# Designing an antibody against molybdopterin synthase sulfur carrier subunit

The target, from Ogataea: MVAVAIEYFGPAKTYTNGVAHERVELTEPATLNTLIQHVGRSYSSEFAQYIVSSCGVVVNEDYVETERIGIEFFGKNIALQSGDVVGIIPPVSSG

The starting antibody Fv, numbered sequentially along each chain: VH: QVHLVQSGAEVKKPGASVKVSCKASGYDDDFYFIHWVRQAPGQRLEWMGWILMGKTSPRYSQKFQDRVTITRDTSASTAYMELSSLRSEDTAVYYCALKYLSEYDHYIEIWGQGTMVTVSS VL: DIVMTQSPDSLAVSLGERATINCKSSQNVTKGGKNFNPLAWYQQKPGQPPKLLFYWLFIQLSGVPDRFSGSGSGTDFTLTISSLQAEDVAVYYCHQKLSRQRTFGGGTKVEIK

All structures and binding changes described here are computational predictions, not experimental observations.

## Around the third heavy-chain loop

Round 1 makes heavy-chain Y104R with light-chain F36M and S99Q. Y104 grazes target K13, F36 rests against target V58, Y63 and I89, and S99 has no lasting contact. Is the variant predicted to outperform its parent, the best design so far, at binding?

No, it underperforms, so the starting design stays. M36 touches target G56 and Y63 but loses V58 and I89, and heavy-chain D105 loses its salt bridge to target K13. Either loss could contribute.

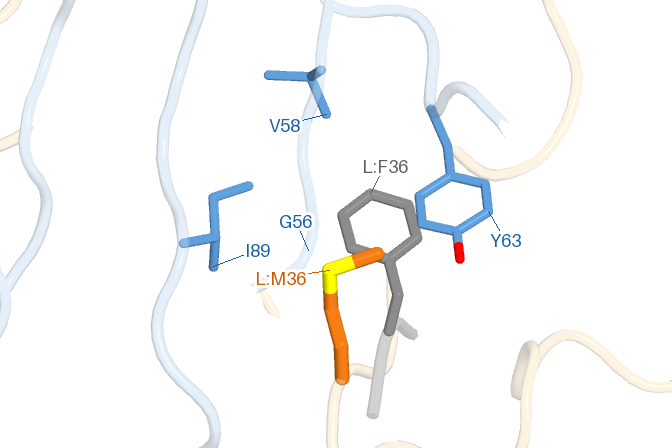
Light-chain F36M, old side chain gray and new orange, with target G56, V58, Y63 and I89 in blue. These views use one predicted model apiece and draw its polar contacts as dashes; the text follows the consensus of the predictions, so the two can differ.

Round 2 makes heavy-chain Y100F, where the tyrosine only brushes target E7. Does this strengthen predicted binding?

No, it roughly matches the parent, which stays. F100 also brushes E7, suggesting that the hydroxyl adds little.

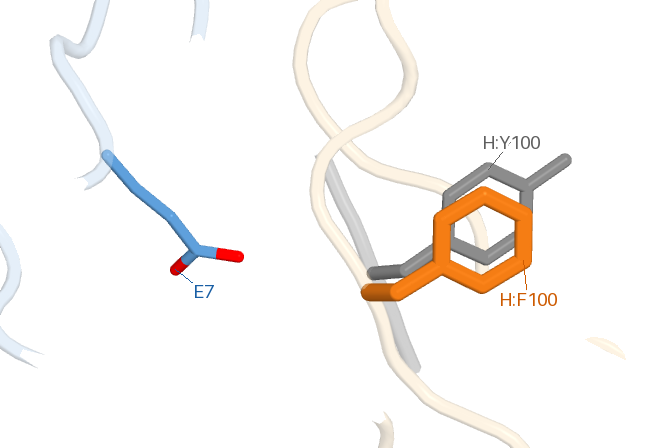
Heavy-chain Y100F with target E7.

Round 3 combines heavy-chain E103Q with light-chain F36Y and I59R. E103 lies against target H21, F36 against target V58, Y63 and I89, and I59 against target F9. Is the set expected to help, hurt or be neutral?

It hurts badly and is dropped. The variant cannot be placed reliably on the target, so no contacts are available to explain why.

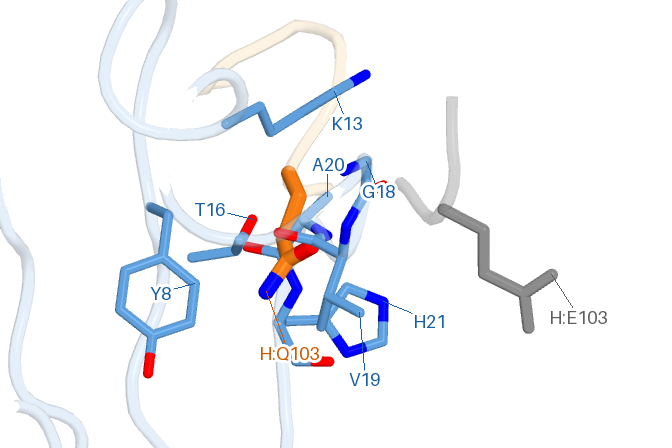
Heavy-chain E103Q, overlaid on the parent's pose, with target K13, V19, A20 and H21.

Round 4 makes heavy-chain L101H with light-chain N35K and I59F. L101 contacts target E7, F9 and A20, with backbone hydrogen bonds to E7 and H21. N35 skims target S54 and P91, and I59 meets target F9. Does modelled binding stay intact?

Yes, and it improves, making this the parent. H101 keeps the packing without those hydrogen bonds. K35 reaches target S54, C55, G56 and the like-charged R68, while F59 covers target F9, G10, I89, P90 and V92. Broader packing plausibly outweighs the lost bonds, though no substitution can be credited alone.

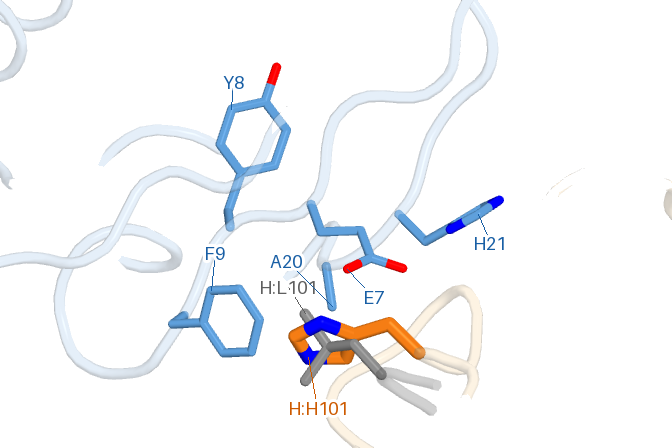
Heavy-chain L101H with target E7, F9, A20 and H21.

## The first light-chain loop and second heavy-chain loop

Round 5 makes light-chain F36I, replacing the ring that lies on target V58, Y63 and I89. Does this compromise predicted binding?

Yes, so F36 stays. Like methionine earlier, isoleucine touches target G56 and Y63 but misses V58 and I89. The flat phenyl ring probably fills this hydrophobic patch better.

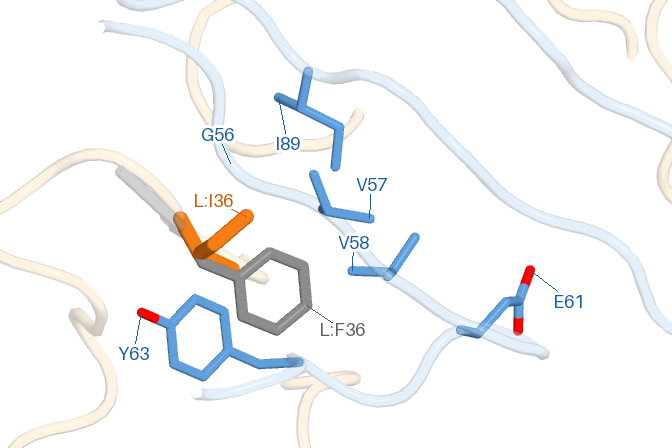
Light-chain F36I with target G56, V58, Y63 and I89.

Round 6 combines light-chain F36I, on that same patch, with heavy-chain K55R and H101Y. K55 engages target Q81, G83 and D84, and H101 touches target E7, F9 and A20. Is the variant computed to outperform the parent?

No, it underperforms and is discarded. R55 preserves lysine's partners, Y101 trades target F9 and A20 for H21, and I36 again misses V58 and I89. Since F36I hurts alone, the other substitutions cannot be judged.

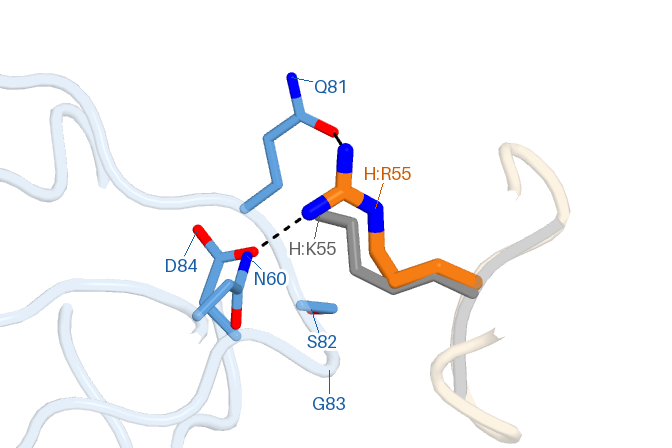
Heavy-chain K55R with target Q81, G83 and D84.

Round 7 makes heavy-chain S57E at a position without steady target contact. Does stronger predicted binding result?

No, it is about level, and the parent stays. The glutamate finds no partner either, which probably explains why its charge matters little.

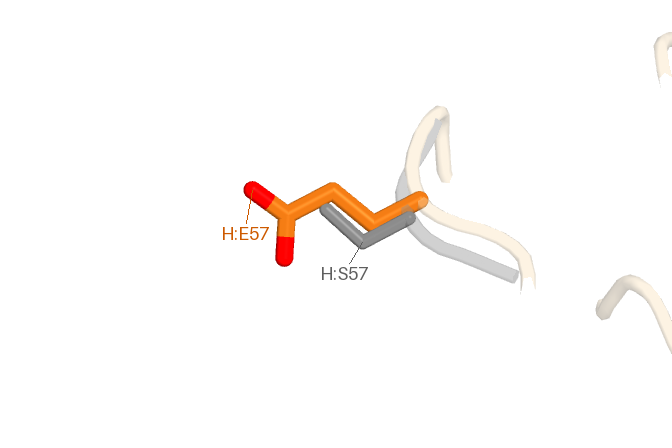
Heavy-chain S57E, with no target residue near enough to draw.

Round 8 makes light-chain K31I, K35N and F58P. K31 touches target Y63, K35 lies along target S54, C55, G56 and R68, and F58 meets target V92. Is the predicted effect helpful, harmful or neutral?

Harmful, so none is kept. I31 and P58 retain their partners, but N35 merely grazes target V92. Light-chain F36 also loses target V58, and light-chain F59 loses target F9 and G10, suggesting looser packing across both loops.

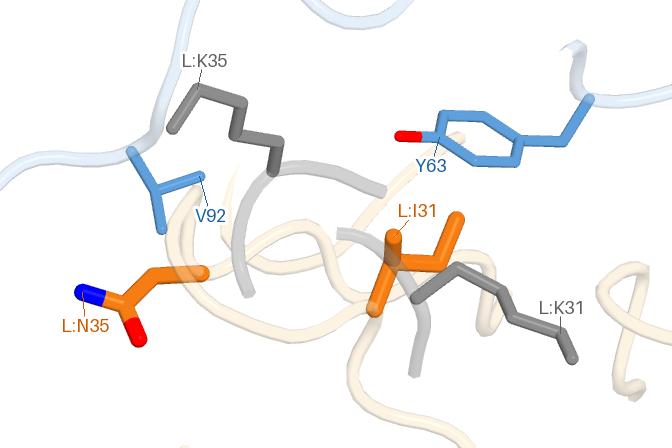
Light-chain K35N and K31I, with the parent overlaid on the new pose, and target Y63 and V92.

Round 9 makes heavy-chain L52N and D105G with light-chain G32F. L52 rests on target V85, D105 now only brushes target K13 and A20, and G32 skims target Y63 and E65. Is binding predicted to hold up?

Yes, it improves, and all three carry forward. N52 hydrogen-bonds to the backbone of target G83, and the G105 backbone bonds to target K13. F32 spreads over target S53, S54, C55 and R68. Both the new bonds and the newly covered surface may contribute.

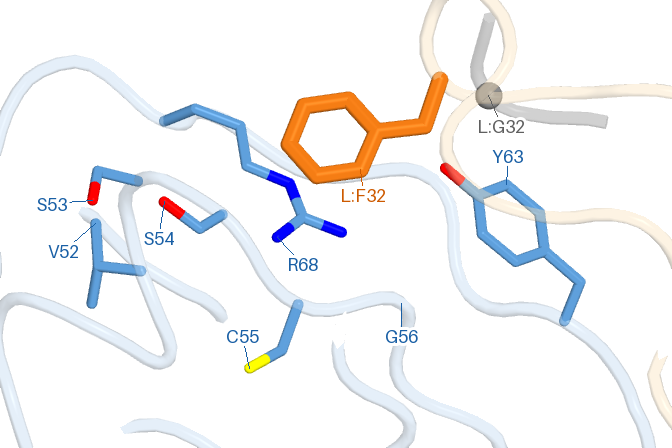
Light-chain G32F with target S53, S54, C55 and R68.

## Around target N60, E61 and D62

Round 10 makes heavy-chain W50Q with light-chain F32S and R102K. W50 leans on target N60, F32 covers target S53 to C55 and R68, and R102 engages target D62 and the E61 backbone. Is modelled binding compromised?

Yes, and the parent stays. Q50 only grazes target N60 and E61, S32 exchanges the ring's packing for a hydrogen bond to target Y63, and K102 keeps just the D62 salt bridge. Removing both aromatic side chains probably costs useful packing.

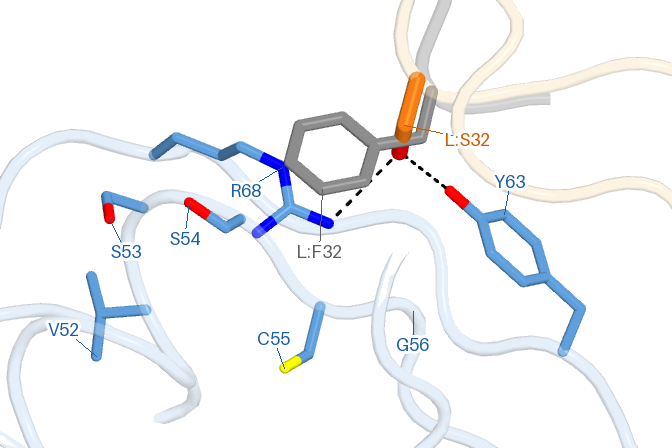
Light-chain F32S with target S53, S54, C55, Y63 and R68.

Round 11 makes heavy-chain W50F and Y107F with light-chain Y55R, a framework substitution. W50 contacts target N60, and both tyrosines contact target F9. Is this variant predicted to bind better than the parent?

No, it underperforms and is set aside. R55 keeps F9 and gains a salt bridge to target E61, but F50 scarcely reaches N60, and heavy-chain F107 and H101 both lose F9. The added charge pair apparently cannot compensate.

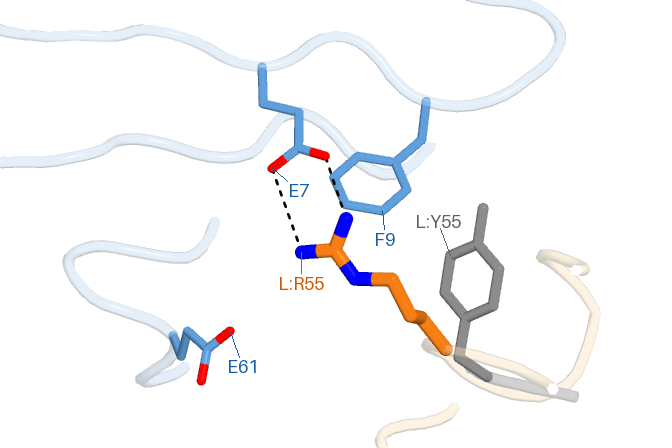
Light-chain Y55R with target E7, F9 and E61.

Round 12 makes heavy-chain F33L in the first loop, where the ring meets target N60, E61 and V85. Does this strengthen computed binding?

Yes, it does, and the variant becomes the parent. L33 keeps N60 and E61 while losing V85, so the contacts do not explain the gain. A smaller side chain may fit more easily beside these polar residues.

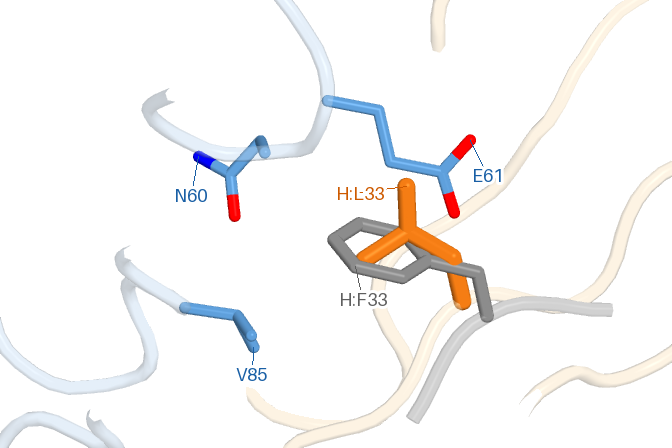
Heavy-chain F33L with target N60, E61 and V85.

## The periphery and the light-chain loops

Round 13 makes light-chain Q60R, where glutamine has no persistent target contact. Is it expected to help, hurt or be neutral?

It is about neutral and is not kept. Arginine also finds no partner, so its charge probably goes unused.

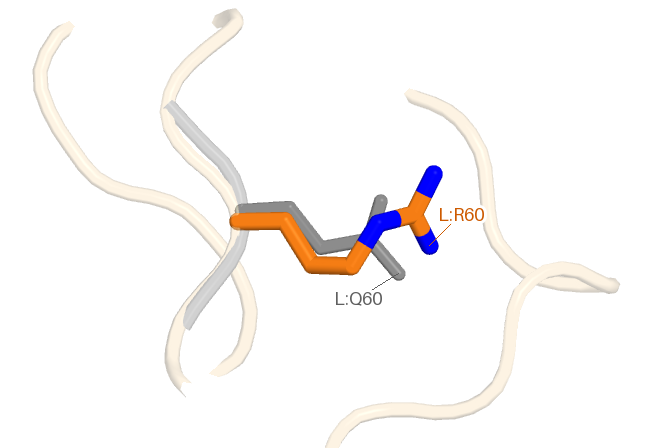
Light-chain Q60R, with no target residue near enough to draw.

Round 14 makes light-chain R102L. This arginine forms salt bridges with target E61 and D62 and hydrogen-bonds to the E61 backbone. Does predicted binding remain intact?

Yes, essentially untouched, and the parent stays. Leucine makes no steady contact, but light-chain K97 gains a salt bridge to E61, perhaps offsetting the loss.

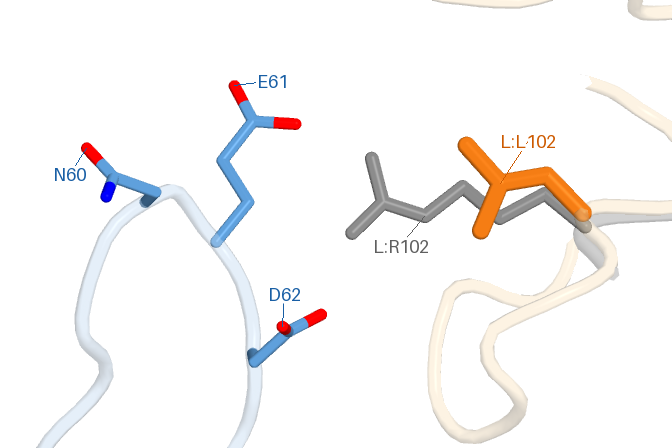
Light-chain R102L with target N60, E61 and D62.

Round 15 makes heavy-chain P58T, replacing a proline with no lasting target contact. Does it compromise modelled binding?

No, it roughly matches the parent, which is retained. Threonine makes no steady contact either, and the loop seems to tolerate losing proline's rigidity.

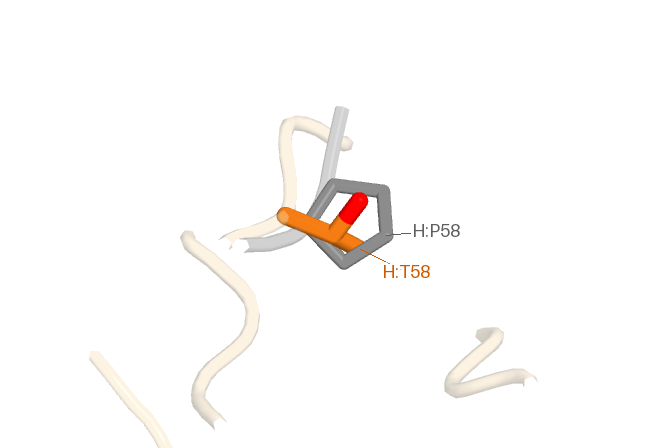
Heavy-chain P58T, with no target residue near enough to draw.

Round 16 combines heavy-chain S57E and H106G with light-chain F36I. Neither S57 nor H106 steadily touches the target, while F36 covers target V58, Y63 and I89. Is the variant predicted to outperform the parent?

No, it underperforms and is dropped. E57 and G106 gain no partners, and I36 keeps I89 this time but again loses V58. F36I is a likely contributor, although glycine could also loosen the third heavy-chain loop.

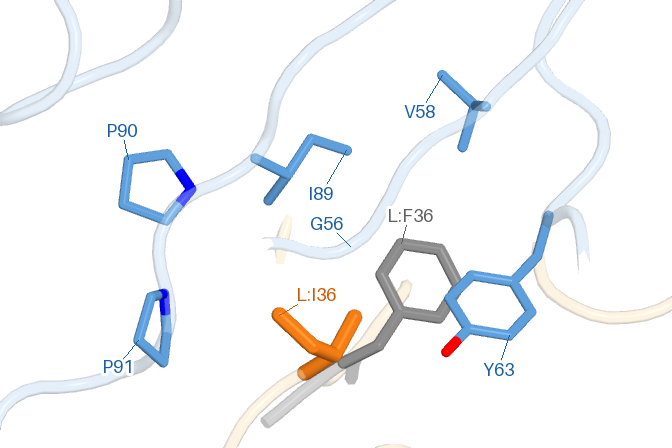
Light-chain F36I with target G56, V58, Y63 and I89.

## The whole interface

The best design comes from round 12 and is predicted to bind far better than the start. It carries heavy-chain F33L, L52N, L101H and D105G, and light-chain G32F, N35K and I59F.

Its sequence: VH: QVHLVQSGAEVKKPGASVKVSCKASGYDDDFYLIHWVRQAPGQRLEWMGWINMGKTSPRYSQKFQDRVTITRDTSASTAYMELSSLRSEDTAVYYCALKYHSEYGHYIEIWGQGTMVTVSS VL: DIVMTQSPDSLAVSLGERATINCKSSQNVTKFGKKFNPLAWYQQKPGQPPKLLFYWLFFQLSGVPDRFSGSGSGTDFTLTISSLQAEDVAVYYCHQKLSRQRTFGGGTKVEIK

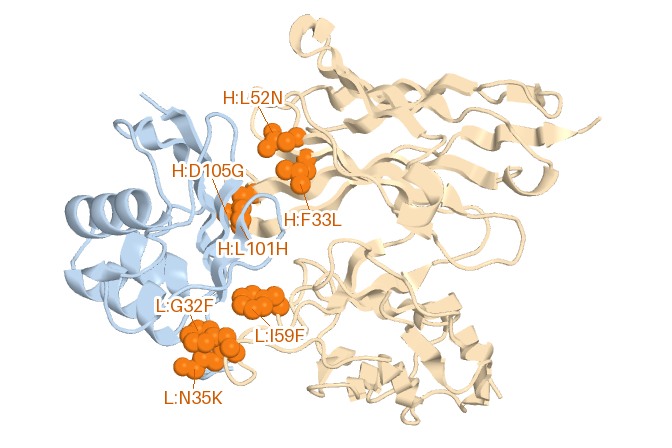
The final complex, with the target pale blue, the binder pale orange and side chains that differ from the start as orange spheres.

The predictions favor broad aromatic packing from the light chain. The clearest case is F36 on target V58, Y63 and I89. They also favor designs with F59 on target F9, I89, P90 and V92, and F32 on target S53 to C55 and R68, though both arrive alongside other substitutions.

On the heavy chain, they prefer leucine to phenylalanine at position 33. The best design has F31 against target A3 to A5, W50 against target N60, and H101 and Y107 against target F9. Its N52, H101 and G105 supply hydrogen bonds, while D29, K55 and R59 pair with target R23, D84 and D62, respectively.

The predictions discourage aliphatic replacements for light-chain F36 and combinations that strip packing from target F9 or N60. Adding charge where nothing touches brings no evident benefit, and even the salt bridges of light-chain R102 appear dispensable.